# Designing an antibody Fv against a Salinigranum TrmB family regulator

The target was a TrmB family transcriptional regulator from Salinigranum, or possibly one domain of it.

Target sequence: MTQLAAPTTQSTTVDPLPSAIDSASAKLVYLYLDTVGPTTITELSAALDMRMLGLYSVLDTLASDGLVDSEGETYFLA

Starting Fv, with VH and VL each numbered sequentially: VH: EVQLVESGGGLVQPGGSLRLSCAASGFTFSNHPMSWVRQAPGKGLEWVSVIGINGPTKYADSVKGRFTISRHNSKNTLYLQMNSLRAEDTAVYYCARGKTRMSVWGQGTTVTVSS VL: DIVMTQSPSFLSASVGDRVTITCRASQGIRFRLAWYQQKPGKAPKLLIYAAYLLASGVPSRFSGSGSGTEFTLTISSLQPEDFATYYCQQLRVNSPFTFGQGTKLEIK

Backbone model:
């Protein structure tokens, strides 16, 4: 399962992940938003099977790095 | 009230230099990326440059190597240093708050590059 | 650079009409697109960001759709204050940002 969820850069048109992202959870959230577009916190939690508290922590880190932006509860790439 | 005010525009000869300033108020300046966008007379919008919260910069190919975006967070001021100016740089220059959603804009300052 | 081509460049419509403006990217840009409105002598105003999210204070008659290379701005029922020039902008991370050439919307 996880091999399909962690795409290689060689076979797709996906931009390389920013080097500042250092955790698997953060990479997963970033890639999801890049692929799916703007997503609410509730949708992210359900789609990625992540607990809300952990998800907020990941999103805060991505936001502090300038990689993710938000409006209300909707998150999107900065 | 959230406000951006550009200044420093004027008439300059080709090859000359000019520094634009953008004074910000009504928000925490250091928390936002900032952009410059220009518009030549009677023409469309052209993105010029952006500077991130932590300093990363990006430039349009037409200005790369000649223009330098910078910010001074304690002065709430964005700058654009324009060197080696050309006639095609003639435009109204807007500063804007944001990168991928420019939600607040100044009124613009006019730069005219002419002999 | 990614070239953004808007259609039409010029549009004449009546109050109450449904108006559609399209924007095509020369390369895939996923959802990295914004729409701006500009009236003569004024700075641009953000309408739509992330392809379809409505900016604060923008009337709900404005909507955005699309992804990849084809994007649409729709005004469901044109109002007198909507006569303006509209620009799309692509925001792909690994290239300079670029605007479309603009679409001027005039009253018929």
């Amino acid at each position: 399962m996880t091999q399909l969820a962690a795409p290689t850069t060689q076979s797709t048109t996906v931009d390389p992940l920013p080097s500042a992202i250092d955790s698997a959870s953060a990479k997963l959230v970033y890639l999801y938003l890049d692929t799916v577009g703007p997503t609410t916190i509730t949708e992210l939690s359900a789609a990625l099977d992540m607990r809300m508290l952990g998800l907020y922590s990941v999103l805060d880190t991505l936001a502090s790095d300038g990689l993710v932006d938000s409006e209300g509860e909707t998150y999107f790439l900065a | 009230e959230v406000q951006l005010v550009e200044s420093g525009g004027g008439l300059v000869q080709p090859g000359g230099s000019l520094r634009l300033s953008c004074a910000a108020s009504g928000f925490t300046f250091s928390n936002h990326p900032m952009s410059w966008v220009r518009q030549a007379p009677g023409k469309g919008l052209e993105w010029v440059s952006v500077i991130g919260i932590n300093g990363p910069t990006k430039y349009a190919d037409s200005v790369k190597g000649r223009f330098t975006i910078s910010r001074h967070n304690s002065k709430n001021t964005l700058y654009l240093q324009m060197n080696s100016l050309r006639a095609e740089d003639t435009a109204v220059y807007y500063c804007a708050r944001g990168k991928t959603r420019m939600s607040v804009w100044g009124q613009g300052t006019t730069v005219t590059v002419s002999s | 650079d990614i070239v953004m081509t808007q259609s039409p460049s010029f549009l004449s419509a009546s109050v109450g009409d449904r108006v559609t403006i399209t924007c095509r990217a020369s390369q895939g840009i996923r959802f990295r697109l914004a729409w701006y409105q500009q009236k003569p002598g004024k700075a641009p105003k953000l309408l739509i960001y992330a392809a379809y999210l409505l900016a604060s204070g923008v009337p709900s008659r404005f909507s955005g759709s699309g992804s990849g290379t084809e994007f649409t701005l729709t005004i469901s029922s044109l109002q007198p204050e909507d006569f303006a020039t509209y620009y799309c902008q692509q925001l792909r991370v690994n290239s300079p940002f670029t605007f479309g050439q603009g679409t001027k919307l005039e009253i018929k």

Every structure and binding outcome here was computed, and none was measured.

## CDR-L3 and its partners

Round 1 made the substitution VL Val93→Tyr in CDR-L3, and the design was predicted to bind better. Valine had no consistent contact with the target, whereas tyrosine lay against the target's loop residues Pro18 and Leu67. The larger ring probably reached a nonpolar patch that valine was too short to cover. VL Ala50 also gained contact with target Phe76. This design became the template, the best so far and the base for the next substitution.

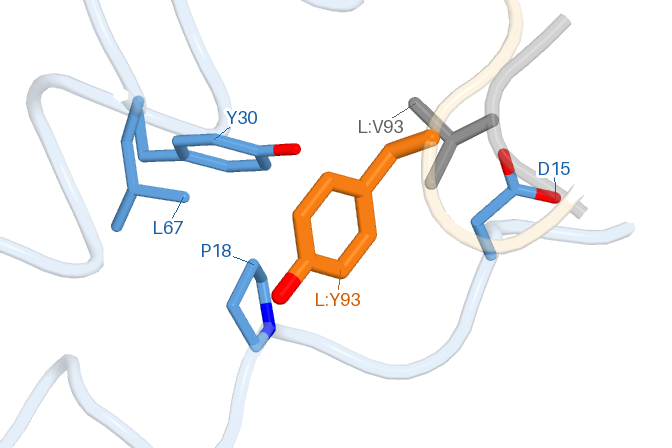
VL Val93→Tyr near target Asp15, Pro18, Tyr30 and Leu67, with the old side chain in gray, the new one in orange and target residues in blue. Here and below, any dashes link polar atoms that lie close in one sampled model; the text follows the consensus of the predictions, so the two can differ.

Round 2 paired VL Leu53→Val in CDR-L2 with VL Tyr93→Arg, and came out behind in the prediction. The shorter valine kept target Pro38 but no longer reached Phe76. Arginine stayed against target Pro18 and hydrogen-bonded to Tyr30 and the Pro16 backbone, but gave up Leu67. VL Tyr49 added a hydrogen bond to target Glu71. The new polar bonds apparently did not repay the lost nonpolar contacts, though either substitution could have been responsible. Neither was kept.

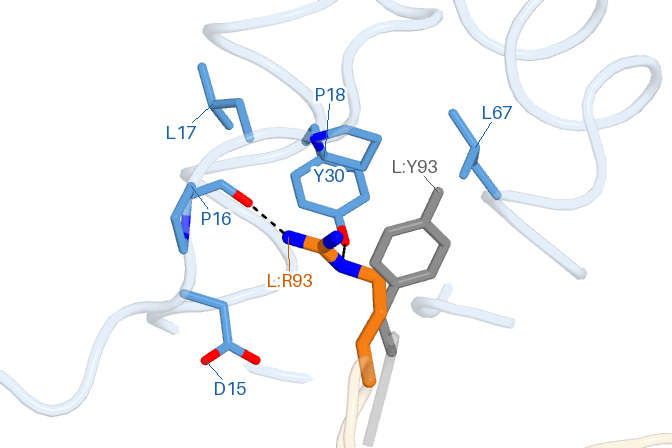
VL Tyr93→Arg with target Asp15, Pro16, Leu17, Pro18, Tyr30 and Leu67.

In round 3, VH Asn54→Ser in CDR-H2 and VL Tyr93→Asp made the Fv less likely to bind, by the model. Serine lost asparagine's hydrogen bond to the backbone of target Ser64. Aspartate bonded to target Tyr30 but left Pro18 and Leu67, a patch ill suited to a short, charged group. VL Arg32 also lost its bond to the target's Ala78 backbone, and VL Ala50 its contact with Phe76. The blame could not be divided, and the template stood.

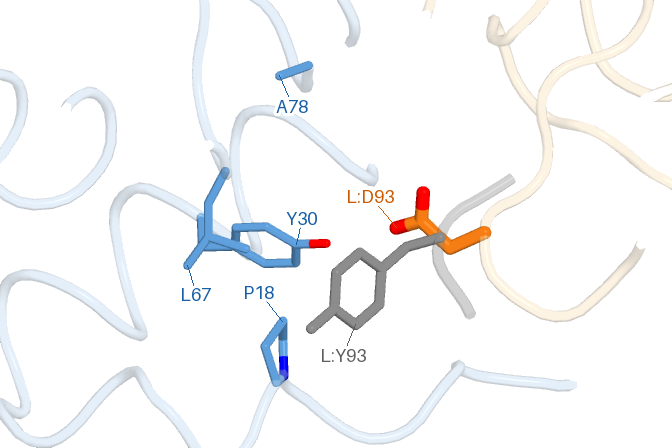
VL Tyr93→Asp with target Pro18, Tyr30, Leu67 and Ala78.

## The target's strands and the surface around Pro38

Round 4 tried VH Arg101→Asn in CDR-H3, which was predicted to be strongly deleterious. Arginine had formed salt bridges with Asp69 and Glu71 on a target strand, hydrogen-bonded to the Ser70 backbone and rested against Phe76. With asparagine, the Fv could not be placed reliably on the target. A short, neutral amide presumably lacked the reach and charge this acidic site called for, and arginine stayed.

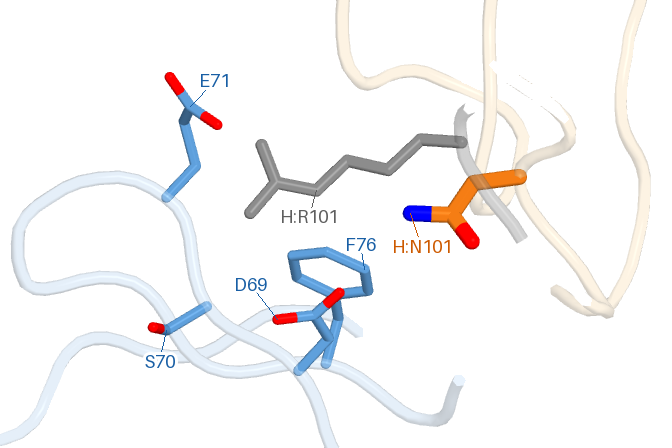
VH Arg101→Asn with target Asp69, Ser70, Glu71 and Phe76.

Round 5 combined VL Phe31→Trp in CDR-L1 with VL Tyr52→Phe in CDR-L2, and the pair fell far behind in the prediction. Phe31 had covered target Val36, Gly37 and Pro38. Tryptophan left Val36, added Asp34 and Leu77, and bonded to the Asp34 backbone. Lacking a hydroxyl, VL Phe52 still met target Pro38 but could not bond to its backbone.

Elsewhere, VH Arg101 lost its bond to target Ser70, and VL Arg32 lost target Tyr30 and Leu77. The bulky indole may have unsettled its neighbours, but it was not tested alone. Both substitutions were dropped.

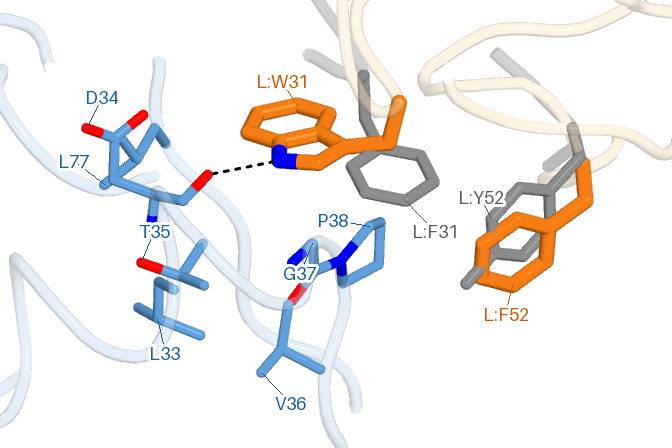
VL Phe31→Trp and Tyr52→Phe with target residues Leu33 through Pro38 and Leu77.

With VH Arg101→Leu and VL Arg92→Gly, the round 6 design was predicted to bind much worse. Leucine could not reproduce the salt bridges to target Asp69 and Glu71, and glycine had no side chain to pair with target Asp15, as Arg92 had done from CDR-L3. No trustworthy binding arrangement emerged. Given round 4, losing VH Arg101 may have been enough, leaving the cost of VL Gly92 unknown. The template was unchanged.

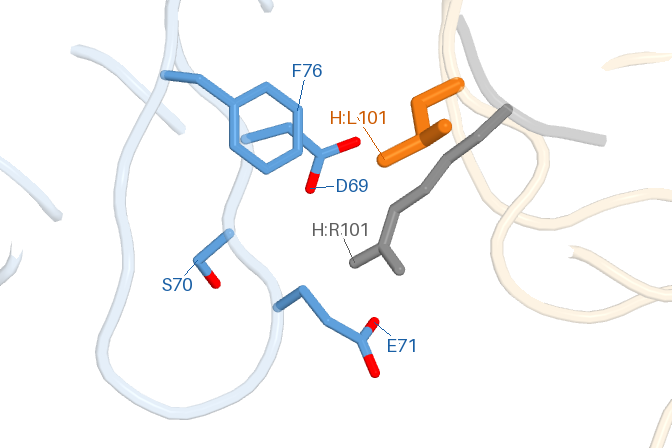
VH Arg101→Leu with target Asp69, Ser70, Glu71 and Phe76.

## Around target Asp34, Leu77 and Ala78

Round 7 introduced VL Leu91→Phe in CDR-L3, a substitution predicted to be beneficial. Leucine had made no lasting target contact, and phenylalanine only grazed target Leu77. So light a touch hardly explained the gain, although the ring may have filled space at the interface or supported nearby loops. Phe91 joined the template.

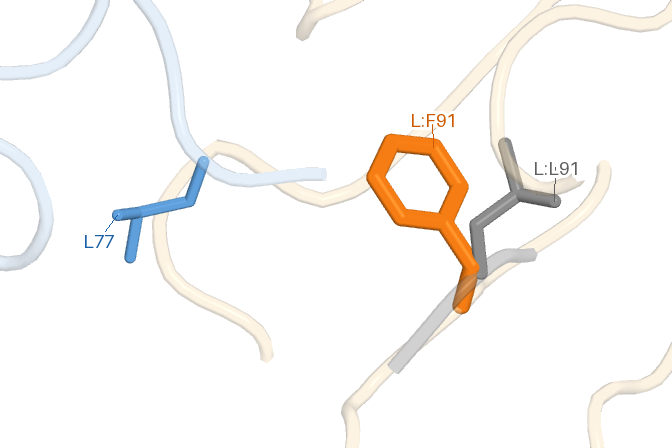
VL Leu91→Phe beside target Leu77.

In round 8, VL Arg30→Gly in CDR-L1 and VL Tyr52→Leu together came out ahead in the prediction. Arg30 had lain against the target's helical Asp34 and formed a salt bridge with it. Glycine merely brushed that residue, and VL Arg32 took up the bridge. Leu52 kept contact with target Pro38 without tyrosine's backbone hydrogen bond, so that bond seemed dispensable.

VL Phe91 gained contact with target Ala78, while VL Arg32 lost its bond to that residue's backbone and VL Ala50 left target Pro38. These trades gave no clear reason for the gain. Both substitutions were carried forward.

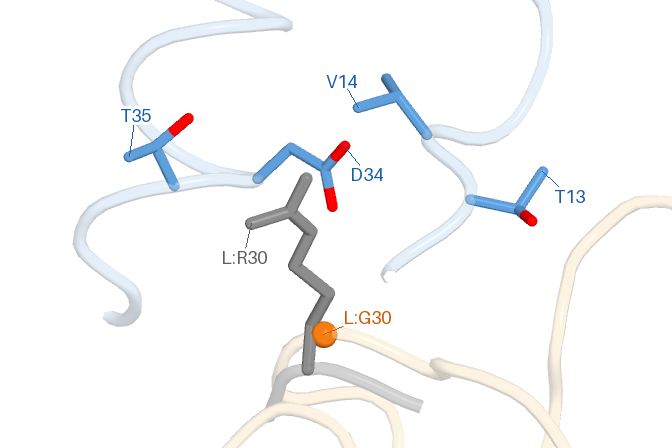
VL Arg30→Gly with target Thr13, Val14, Asp34 and Thr35.

Round 9 brought VH Thr100→Ser in CDR-H3 and VL Arg32→Gln in CDR-L1, and the Fv became more likely to bind, by the model. Serine sat against target Ala78, as threonine had. Glutamine exchanged arginine's links to target Tyr30 and Asp34 for contact with Leu77 and a hydrogen bond to the Ala78 backbone. VL Arg92 now formed the salt bridge to Asp34. This division of labour may have suited the site, though neither substitution could be credited alone. Both entered the template.

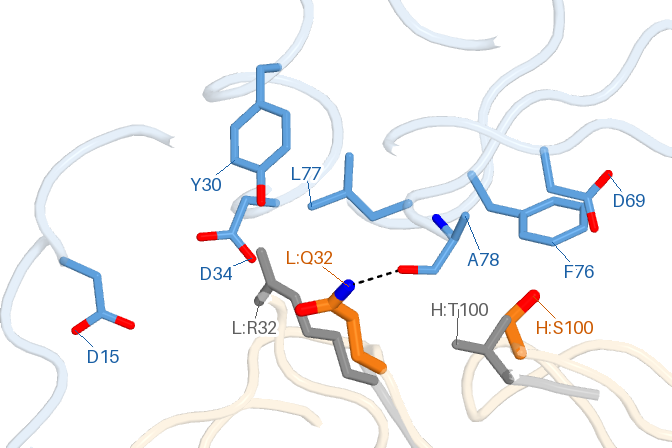
VL Arg32→Gln and VH Thr100→Ser with target Asp15, Tyr30, Asp34, Asp69, Phe76, Leu77 and Ala78.

## CDR-H2 and the third loops of both chains

Round 10 tested VH Ile53→Lys in CDR-H2, which was predicted to be neutral. Isoleucine had not engaged the target, and lysine only skimmed target Ala63 and Ser64, neither of which offered a charged partner. VH Arg101 lost its contact with target Phe76. With no clear gain, the template kept isoleucine.

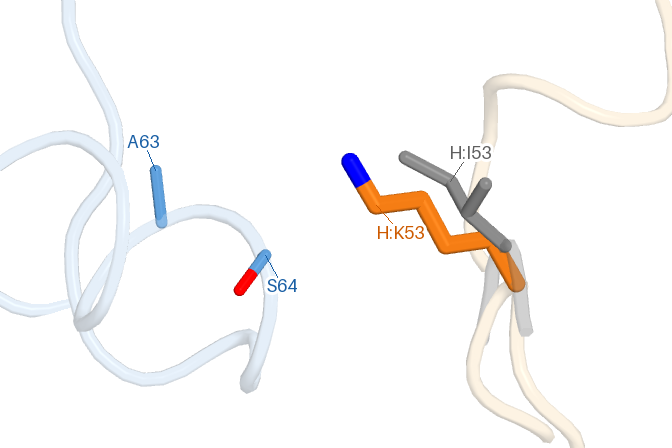
VH Ile53→Lys near target Ala63 and Ser64.

The round 11 substitution, VH Gly52→Asn in the same loop, left the Fv far less likely to bind, by the model. Glycine had made no regular target contact. Asparagine met target Glu71, but the Fv moved, separating VH Lys99 from target Ala78 and VL Tyr93 from target Pro18. The loop may have needed glycine's small size or backbone freedom, and glycine was retained.

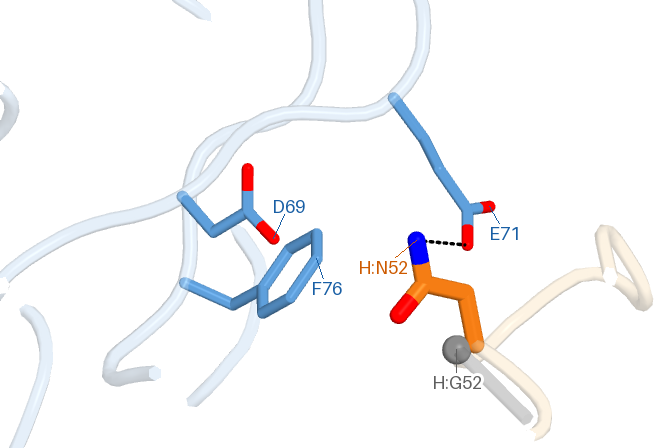
VH Gly52→Asn with target Asp69, Glu71 and Phe76, the old binder overlaid on the new pose.

For round 12, VL Ser95→Thr in CDR-L3 was predicted to be highly deleterious. Neither residue held a contact with the target, yet the Fv settled in a shifted position. The contacts did not explain this, although threonine's branched side chain might have altered the loop bearing VL Phe91, Arg92 and Tyr93. Serine remained.

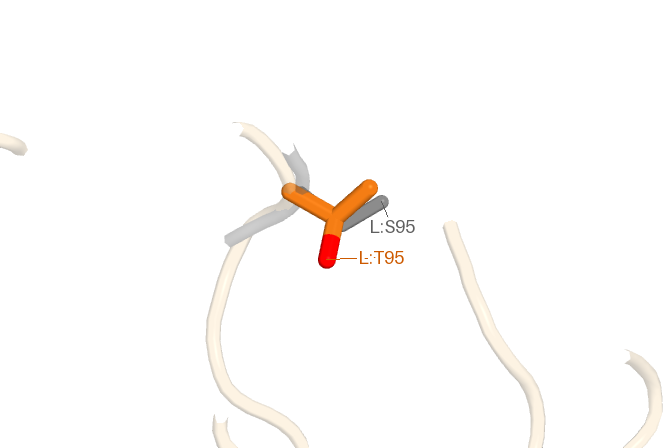
VL Ser95→Thr, with the old binder overlaid on the new pose and no target residue close enough to draw.

Round 13 made VH Lys99→Asn in CDR-H3 and came out about level in the prediction. Lysine had hydrogen-bonded to the backbone of target Gly66 and leaned on Ala78, while the shorter asparagine only just reached either. Those contacts therefore seemed to contribute little. The template kept lysine.

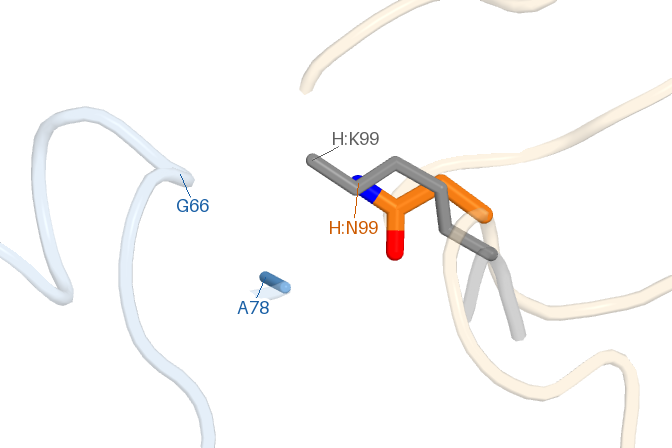
VH Lys99→Asn with target Gly66 and Ala78.

In round 14, VH Ser103→Asp, also in CDR-H3, was predicted to bind about as well as the template. Neither side chain engaged the target, so the added negative charge probably lay clear of its acidic residues. The substitution was not adopted.

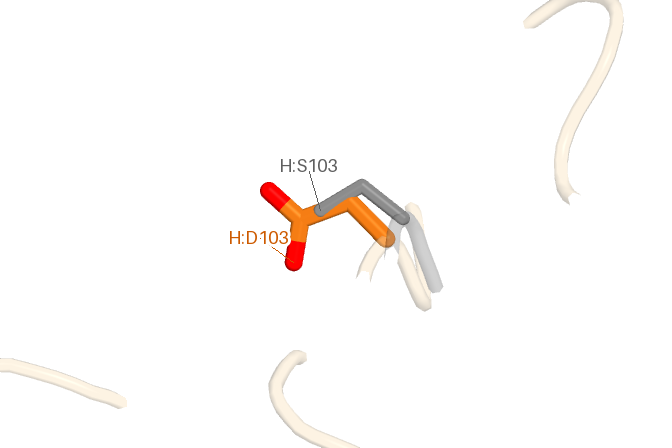
VH Ser103→Asp, with no target residue close enough to draw.

Round 15 tried VL Phe97→Ile in CDR-L3, and the design was predicted to bind far worse. Neither residue had a persistent target contact, but the Fv slid. VH Lys99 lost target Gly66 and Ala78, and VH Arg101 lost Phe76. This part of CDR-L3 commonly sits against VH, so the ring may have braced the two domains. Phenylalanine stayed.

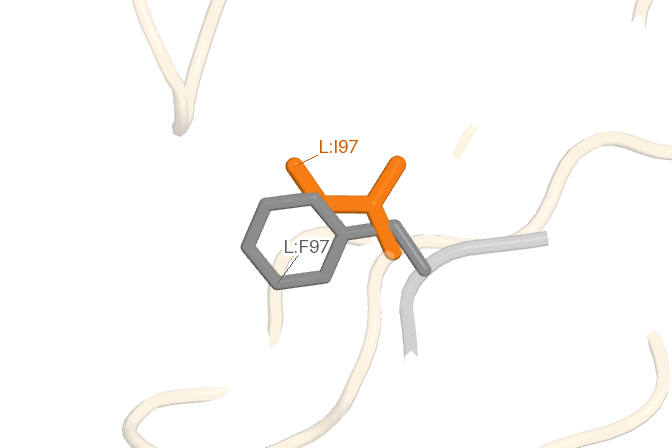
VL Phe97→Ile, with the old binder superimposed on the new pose and no target residue within drawing range.

## The VL framework and surrounding loops

Round 16 changed the framework with VL Tyr49→Lys, which came out well behind in the prediction. Tyrosine had rested against target Glu71 and Phe76. Lysine held neither, despite its opposite charge to glutamate, and the Fv bound in a different arrangement in the model. A broad, flat ring apparently suited this strand surface better than a flexible cation. The template kept tyrosine.

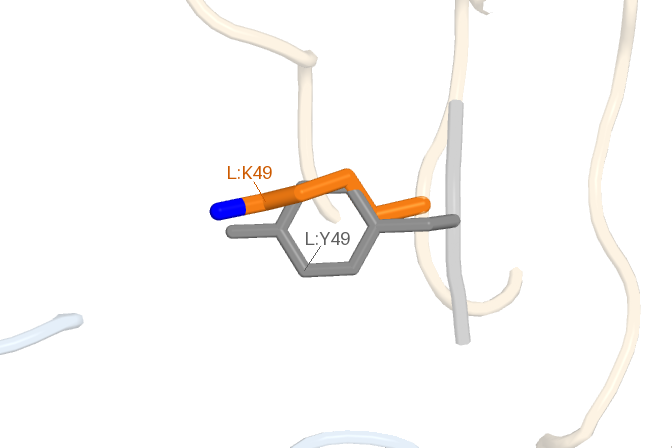
VL Tyr49→Lys, with the old binder overlaid on the new pose and no target residue near enough to show.

Round 17 joined VH Pro33→Tyr in CDR-H1 with VH Pro56→Asn in CDR-H2, a combination predicted to be neutral. Neither proline had engaged the target. Tyrosine reached target Gly66, asparagine found no partner, and VH Arg101 lost contact with target Phe76. These changes may have been minor or may have cancelled out. Both prolines were retained.

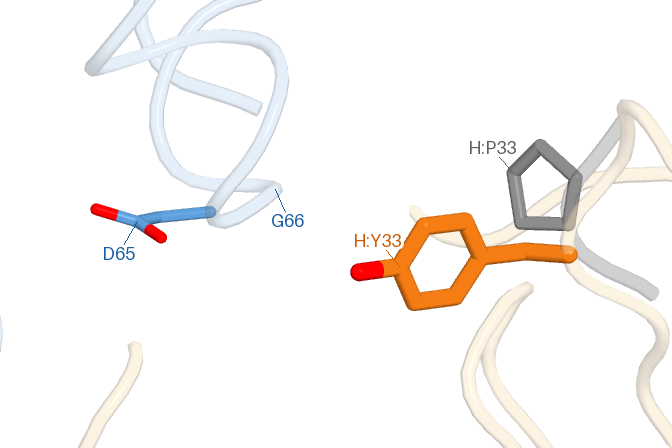
VH Pro33→Tyr near target Asp65 and Gly66.

In round 18, VL Leu52→Phe with VL Phe91→Ser made the Fv much less likely to bind, by the model. Leu52 had been in light contact with target Pro38, but the Fv shifted and Phe52 met target Ala20 instead. Ser91 lost the ring's contact with target Ala78. Round 7 suggested that the ring at VL 91 mattered, but Phe52 had also appeared in the unfavorable round 5 pair, so either could have contributed. Neither was kept.

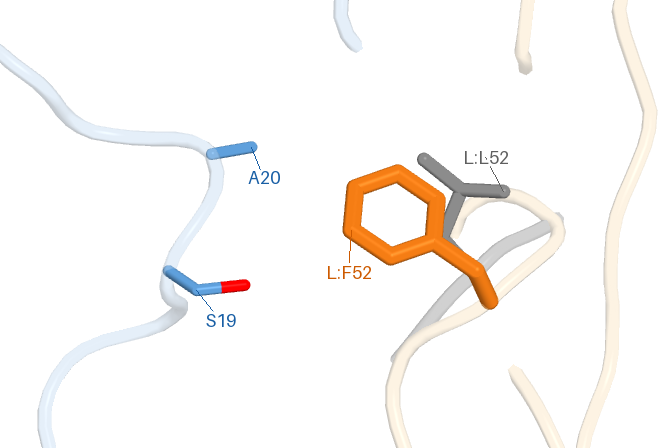
VL Leu52→Phe with target Ser19 and Ala20, the old binder overlaid on the new pose.

## The whole interface

The best design was the template from round 9, carrying VH Thr100→Ser and VL Arg30→Gly, Arg32→Gln, Tyr52→Leu, Leu91→Phe and Val93→Tyr. It was predicted to bind far better than the starting Fv, with a confidently modelled interface.

Final Fv: VH: EVQLVESGGGLVQPGGSLRLSCAASGFTFSNHPMSWVRQAPGKGLEWVSVIGINGPTKYADSVKGRFTISRHNSKNTLYLQMNSLRAEDTAVYYCARGKSRMSVWGQGTTVTVSS VL: DIVMTQSPSFLSASVGDRVTITCRASQGIGFQLAWYQQKPGKAPKLLIYAALLLASGVPSRFSGSGSGTEFTLTISSLQPEDFATYYCQQFRYNSPFTFGQGTKLEIK

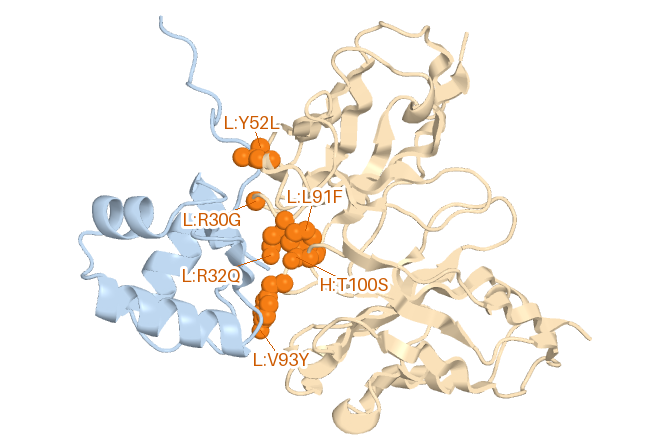
The final complex, with the target in pale blue, the binder in pale orange and side chains that differ from the start as orange spheres.

The predictions favored arginine facing the target's acidic patches, above all VH Arg101 at Asp69 and Glu71. VL Arg92 served target Asp15 and Asp34, though it was never tested alone.

They also favored aromatic and nonpolar cover, with VL Tyr93 on target Pro18 and Leu67, VL Tyr49 on Glu71 and Phe76, and VL Phe91 by Ala78. In the best design, VL Phe31 covered target Val36 through Pro38, VL Leu53 spanned Pro38 and Phe76, and the neutral amide of VL Gln32 bonded to the Ala78 backbone.

The predictions argued against uncharged replacements for VH Arg101, lysine at VL 49 and, less certainly, charged residues at VL 93 or tryptophan at VL 31. They also favored leaving VH Gly52, VL Ser95 and VL Phe97 alone, since the substitution tried at each moved the modelled Fv and sharply weakened predicted binding, even though none of these residues gripped the target.